The starting design was an 84-residue minibinder with three helices and a short strand. Its target was a sequence from Bacilli annotated as the biotin carboxylase or biotin carboxyl carrier protein of acetyl-CoA carboxylase, possibly a single domain.

Target sequence: MKQYEIQVNGKVYHVSVKELSESSDVTPTTSQETIKEAESAVASPETVAKPASNREVAAPIPGTILSLAVKKGQSVKAGEVLCVLEAMKMENEIVAPQSGIISSIPIQVNQAVEAGDVLVVL

Starting design: SLFESMAKAALRKRLLRRLDRRAERVLKRMLKQGKGVISAKKMRYFFAILKSARRWSEKFPDAEPKIRRRYFRMMFRRLDALVQ

In silico complex, binder last:
């Protein structure tokens, strides 16, 4: 059981968090900082700049994709449903934050997603 | 127009303040229900909701009022679900 201090609405709360899983094979893996990047003669090239106008619609919470309401190349208006995400035993309609044309849909029905995962690109 | 810009900014700030207040009420209820203990799963959802709503608001500062209200209504329902 881990204890945290959490600040919400300008106030501090002390919370004990119960973790049920003990077999964590995943350790923090980001502590390996490279000393130098210069030893590779061919570093990964900087990804070619994407058009700056693309807007990524991300999953707001972890869940599972129940359905896709749009297809690549489809024109959508702000407020149109793009997909449905099941989370916390409730269906969540993910809508277009602005009008645009669907550039890509990097997810599939029944796919598990984490908060921040890209669902649709406009 | 400047009027629409100011109105959108005012709504954005108002909904973020409501998010903070709603989150506090929900946290207090989770603590009461669990006698000071909250499951890791519930805490993960709690933070995901808050982080996502704040990032969405920063990412889409010019979203139309009805779209922003719909988004925040969804997020408020997710917060409330933590104490169902």

All complexes described here were modelled, and the binding outcomes are predictions drawn from them, not measurements.

The binder's first helix lay against target V8, N9 and Y13, and the backbone around its strand paired with target S16 and K18. The second and third helices gathered around target P60 and I61, reaching out to target M88, M90 and P97.

## Variant 1: A to F at position 48

When A to F at position 48 was applied, predicted binding fell steeply. Binder A48, in the second helix, had rested against target I61, whereas the variant could not be placed reliably on the target. The site probably lacked room for an aromatic ring.

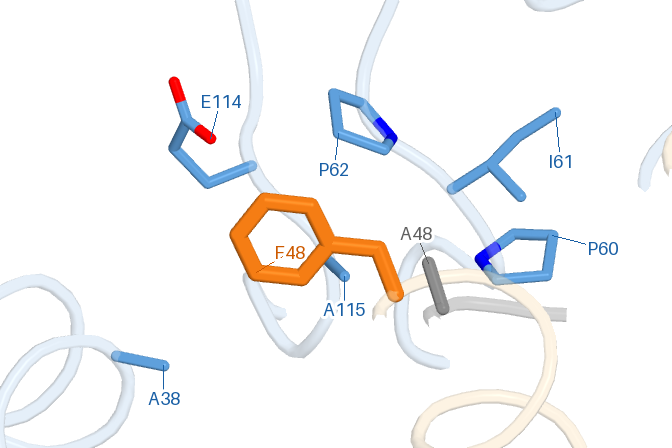
A to F at position 48, with the old side chain in gray, the new in orange, and target residues including P60, I61 and P62 in blue. The close-ups each come from a single predicted structure, whose polar contacts are dashed; the discussion ignores those that don't recur across predictions.

## Variant 2: R to N at position 21

With R to N at position 21 in place, the binder was predicted to match the working design. The arginine had only grazed target N9, and the asparagine formed a hydrogen bond to it. That bond may simply have replaced one to water. The edit was not kept.

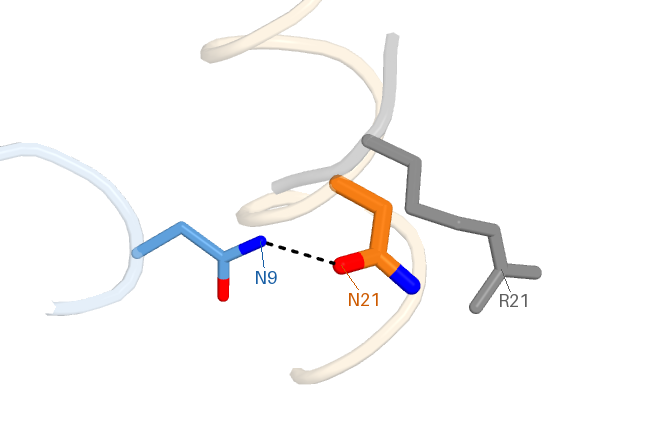
R to N at position 21, beside target N9.

## Variant 3: M to I at position 75

All told, the variant with M to I at position 75 was predicted to bind far more weakly. Binder M75 had leaned on target P60, which isoleucine scarcely reached. The lighter contact need not have been the cause, since a side chain that branches next to the backbone may also have fitted the third helix poorly.

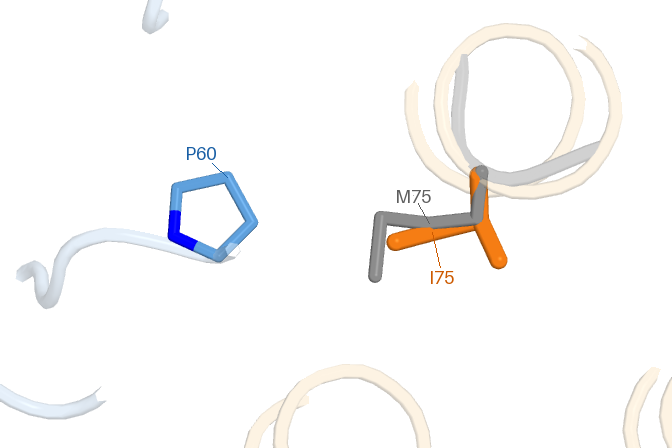
M to I at position 75, beside target P60.

## Variant 4: F to Y at position 46

F to Y at position 46 was likely neutral for predicted binding and was set aside. Phenylalanine had sat against target V8, while the more polar tyrosine only brushed it. Binder E24 also replaced binder L27 against that valine, suggesting that this patch tolerated some rearrangement.

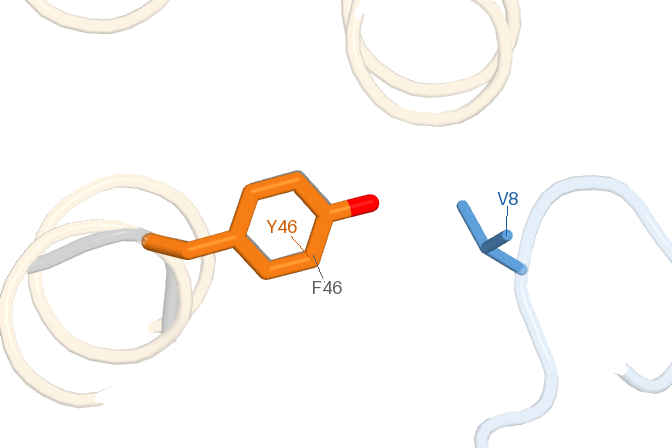
F to Y at position 46, beside target V8.

## Variant 5: A to R at position 63

Applying A to R at position 63 sent computed binding sharply down. The alanine, in a binder loop, had lightly touched target P97, and arginine found no lasting partner. Binder S52 lost its hydrogen bond to target P60, and binder W56 and F60 left target P97 and R55, respectively. Despite new contacts at target I61 and M88, the long, charged side chain seemed to unsettle the pose.

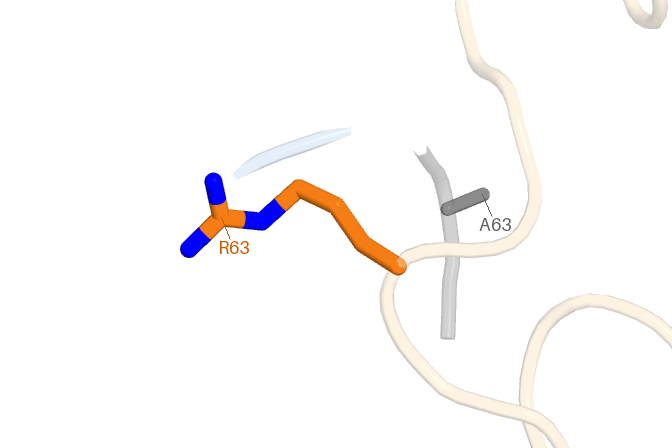
A to R at position 63, with the old binder overlaid on the new pose and no target residue near enough to draw.

## Variant 6: R to E at position 70

With R to E at position 70, the modelled binder appeared level with the working design, which stayed unchanged. Arginine had made a salt bridge with target E93 and a hydrogen bond to the backbone of target G79. Glutamate held no consistent contact, so those polar links probably contributed little net strength.

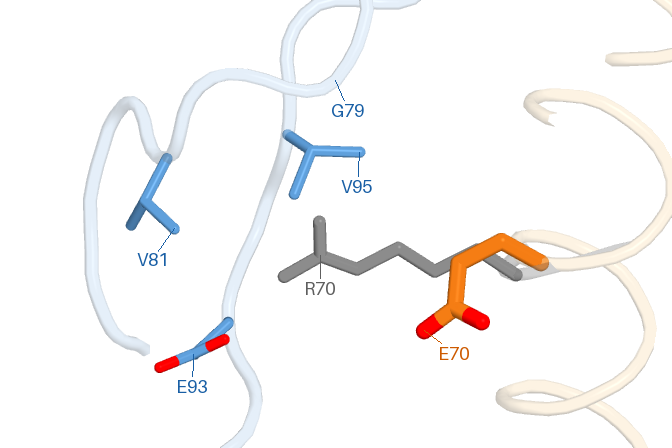
R to E at position 70, with target G79, V81, E93 and V95.

## Variant 7: A to S at position 48

Overall, the variant with A to S at position 48 was expected to bind much more weakly. Serine gave up alanine's contact with target I61 and only skimmed target P60, P62 and A115. A hydroxyl is costly to bury without a partner. Together with the phenylalanine result, this suggested a site for something both small and nonpolar.

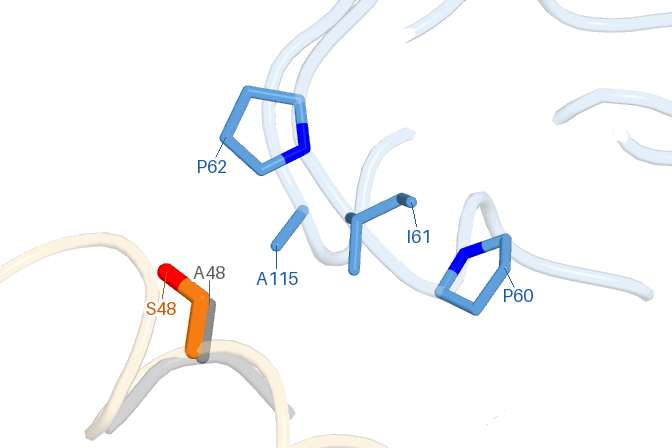
A to S at position 48, with target P60, I61, P62 and A115.

## Variant 8: L to R at position 50

L to R at position 50 was predicted to benefit binding, and this variant became the working design. Leucine had made no sustained target contact. Arginine reached from the second helix to lie along target V8 and hydrogen-bond to the backbone of target Q7, plausibly using both its long aliphatic stem and its polar tip. Binder D20 also gained a hydrogen bond to the backbone of target N9, while binder E24 replaced binder L27 against target V8.

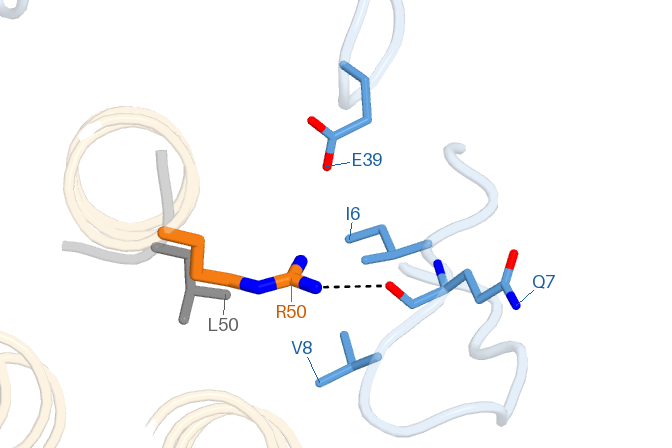
L to R at position 50, with target I6, Q7, V8 and E39.

## Variant 9: F to Y at position 60

When F to Y at position 60 was applied, predicted binding stayed flat, and phenylalanine was retained. This loop residue had rested on target R55 and P97. Tyrosine met target N54, P97 and Q98 and hydrogen-bonded to the target backbone at N54 and E56. The cost of shedding water may have cancelled that gain.

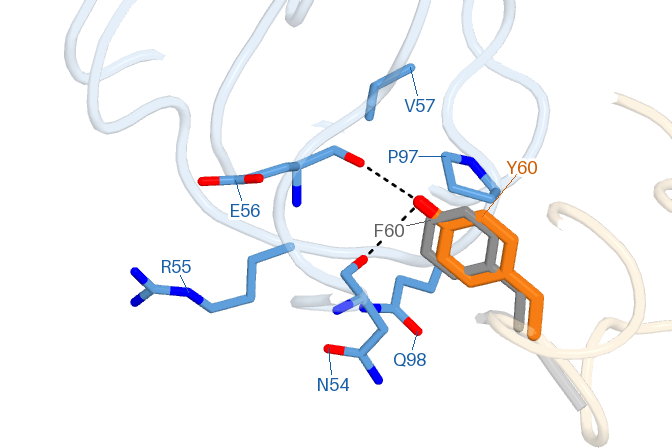
F to Y at position 60, with target N54, R55, E56, P97 and Q98.

## Variant 10: R to Q at position 78

With R to Q at position 78 in place, the binder was predicted to outbind the working design, and the edit was carried forward alongside R50. Glutamine kept arginine's contacts with target I61 and M88 and its hydrogen bond to target N92, but no longer met target M90. Binder M74 gained contact with target N92, while binder A48 lost its contact with target I61. A shorter, neutral amide may have suited this largely hydrophobic patch by supplying the hydrogen bond without bringing a charge.

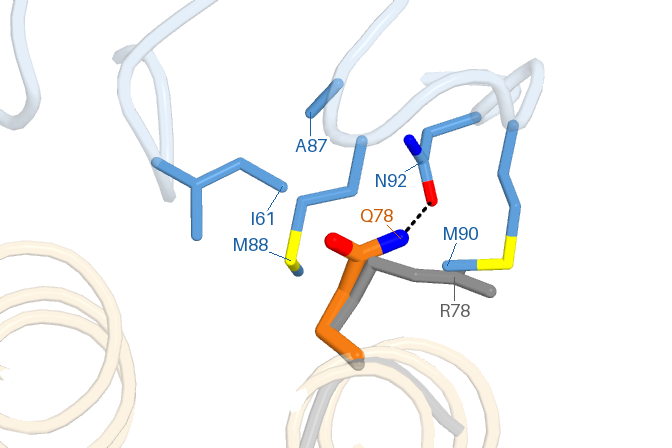
R to Q at position 78, with target I61, M88, M90 and N92.

## Variant 11: F to Y at position 60, alongside Q78

All told, F to Y at position 60 left the updated working design binding no differently in the prediction and was not adopted. Phenylalanine now lay against target P97 and Q98. Tyrosine kept both and again bonded to the backbone of target N54 and E56, reinforcing the impression that these bonds were worth little.

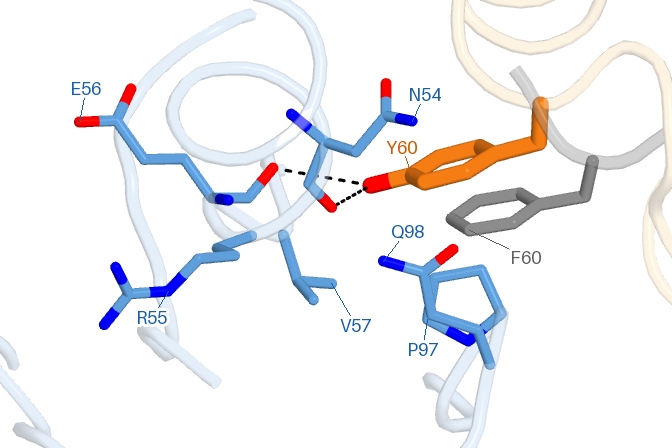
F to Y at position 60, with target N54, E56, P97 and Q98.

## Variant 12: L to M at position 31

L to M at position 31 was likely neutral for computed binding, so leucine stayed. Both side chains reached from the first helix to target V15. Being nonpolar and similar in size, they seemed to cover it equally well.

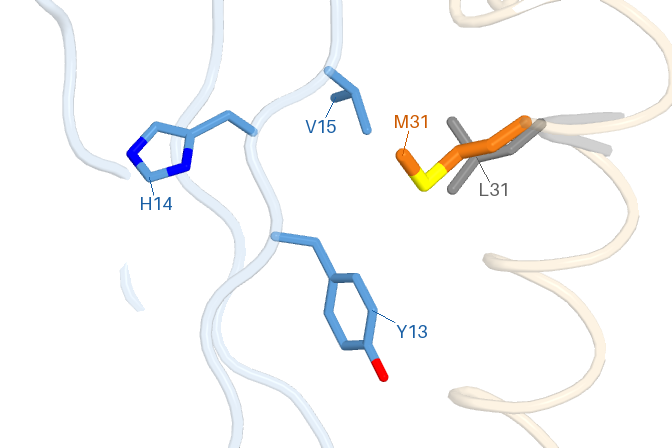
L to M at position 31, with target Y13, H14 and V15.

## Variant 13: M to Y at position 74

Once M to Y at position 74 was applied, predicted binding dropped a long way. Both residues contacted target P60 and N92. Elsewhere, binder A81 left target M90, and binder K59 and F60 engaged target R55. These shifts did not clearly explain the drop, though a rigid ring may have fitted less well than flexible methionine.

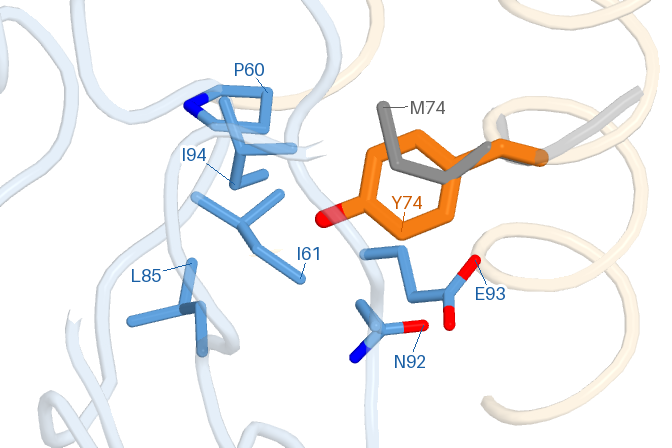
M to Y at position 74, with target P60, I61 and N92.

## Variant 14: I to F at position 49

With I to F at position 49, the binder was predicted to underperform the working design. Phenylalanine kept isoleucine's contact with target I61 and added target M88, so the contacts alone did not account for the decline. The larger ring may have crowded the patch.

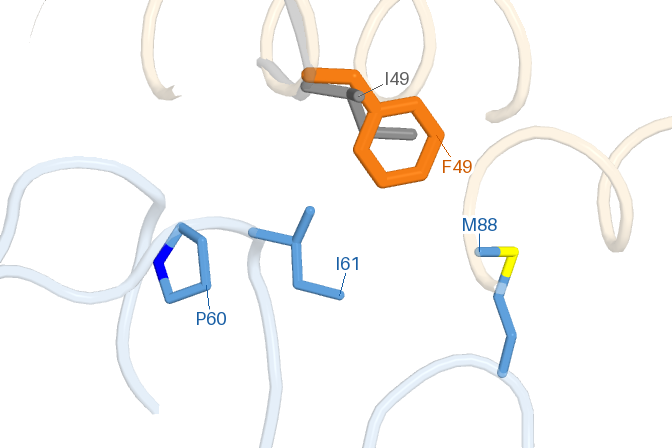
I to F at position 49, with target P60, I61 and M88.

## Variant 15: R to E at position 21

On balance, the variant with R to E at position 21 was expected to bind about as well as the working design and was not kept. Either side chain only grazed target N9. As with asparagine, the result suggested a peripheral position where charge mattered little.

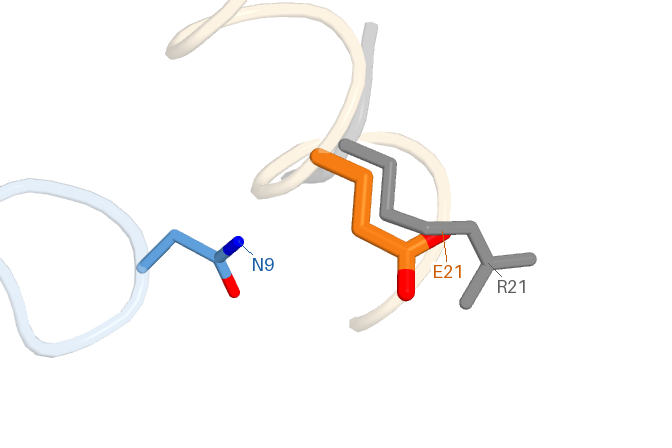
R to E at position 21, beside target N9.

## Variant 16: W to I at position 56

W to I at position 56 was predicted to be highly detrimental to binding. Tryptophan had lain against target P97, whereas isoleucine kept no stable contact, and binder M75 also left target P60. Aromatic faces pair well with proline rings, and new hydrogen bonds elsewhere, to target R55 and V95, apparently could not make up for the losses.

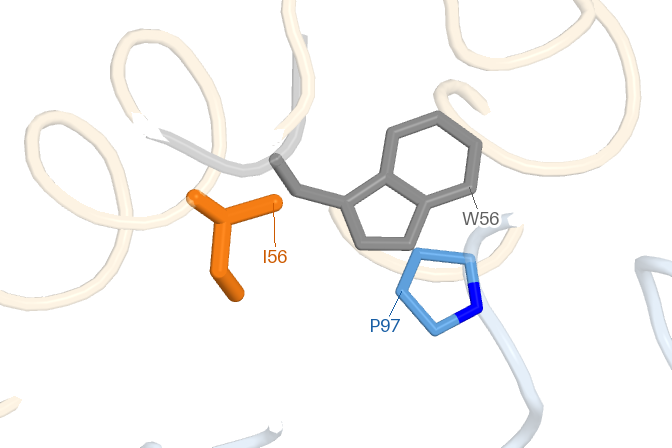
W to I at position 56, beside target P97.

## Variant 17: M to F at position 75

Applying M to F at position 75 left computed binding about level, and methionine stayed. Like isoleucine, phenylalanine reduced the contact with target P60 to a light touch, so that loss alone could not explain the isoleucine result. Here binder Y71 gained contacts with target V95 and P97, including a hydrogen bond to the valine's backbone, which may have compensated.

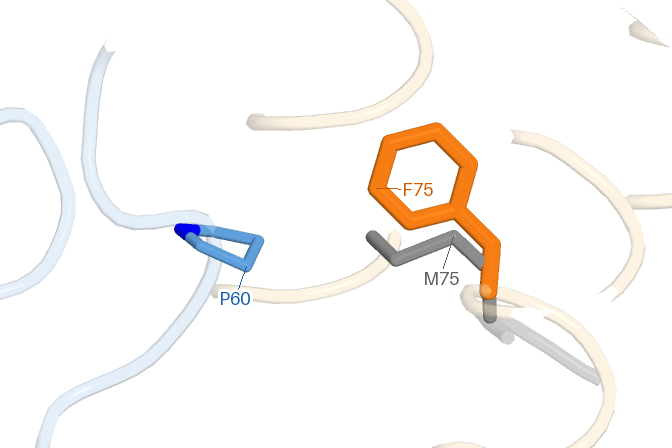
M to F at position 75, beside target P60.

## The final design and what the predictions favored

The best design overall was variant 10, carrying L to R at position 50 and R to Q at position 78. It was predicted to bind better than the starting design, with a confidently modelled interface.

Final design: SLFESMAKAALRKRLLRRLDRRAERVLKRMLKQGKGVISAKKMRYFFAIRKSARRWSEKFPDAEPKIRRRYFRMMFRQLDALVQ

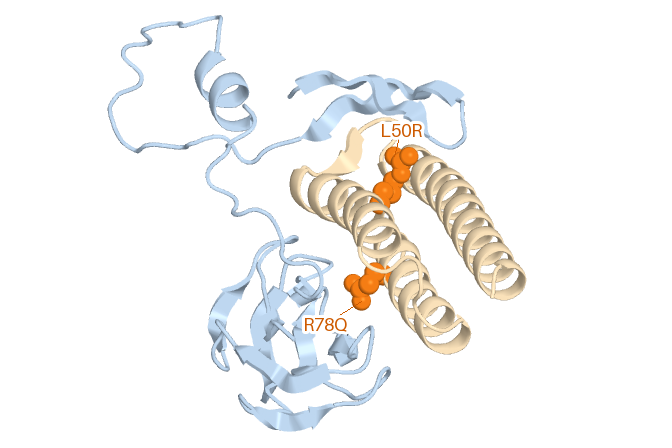
The whole final complex, with the target in pale blue, the binder in pale orange and the side chains changed from the start as orange spheres.

The predictions favored a close, mostly nonpolar fit around target P60 and I61: small alanine at binder position 48, isoleucine at 49, methionine at 74, and methionine or phenylalanine at 75. Near target P97, they favored tryptophan at binder position 56 and alanine at 63. The useful polar choices were a long arginine at binder position 50, reaching the backbone of target Q7, and a neutral glutamine at 78, bonding to target N92.

Binder positions 21, 31, 46, 60 and 70 tolerated the edits tried, and extra hydrogen bonds alone did not ensure a predicted gain. The choices to avoid in the binder were aromatic rings at 48, 49 and 74, serine at 48, arginine at 63, and isoleucine at 56 or 75.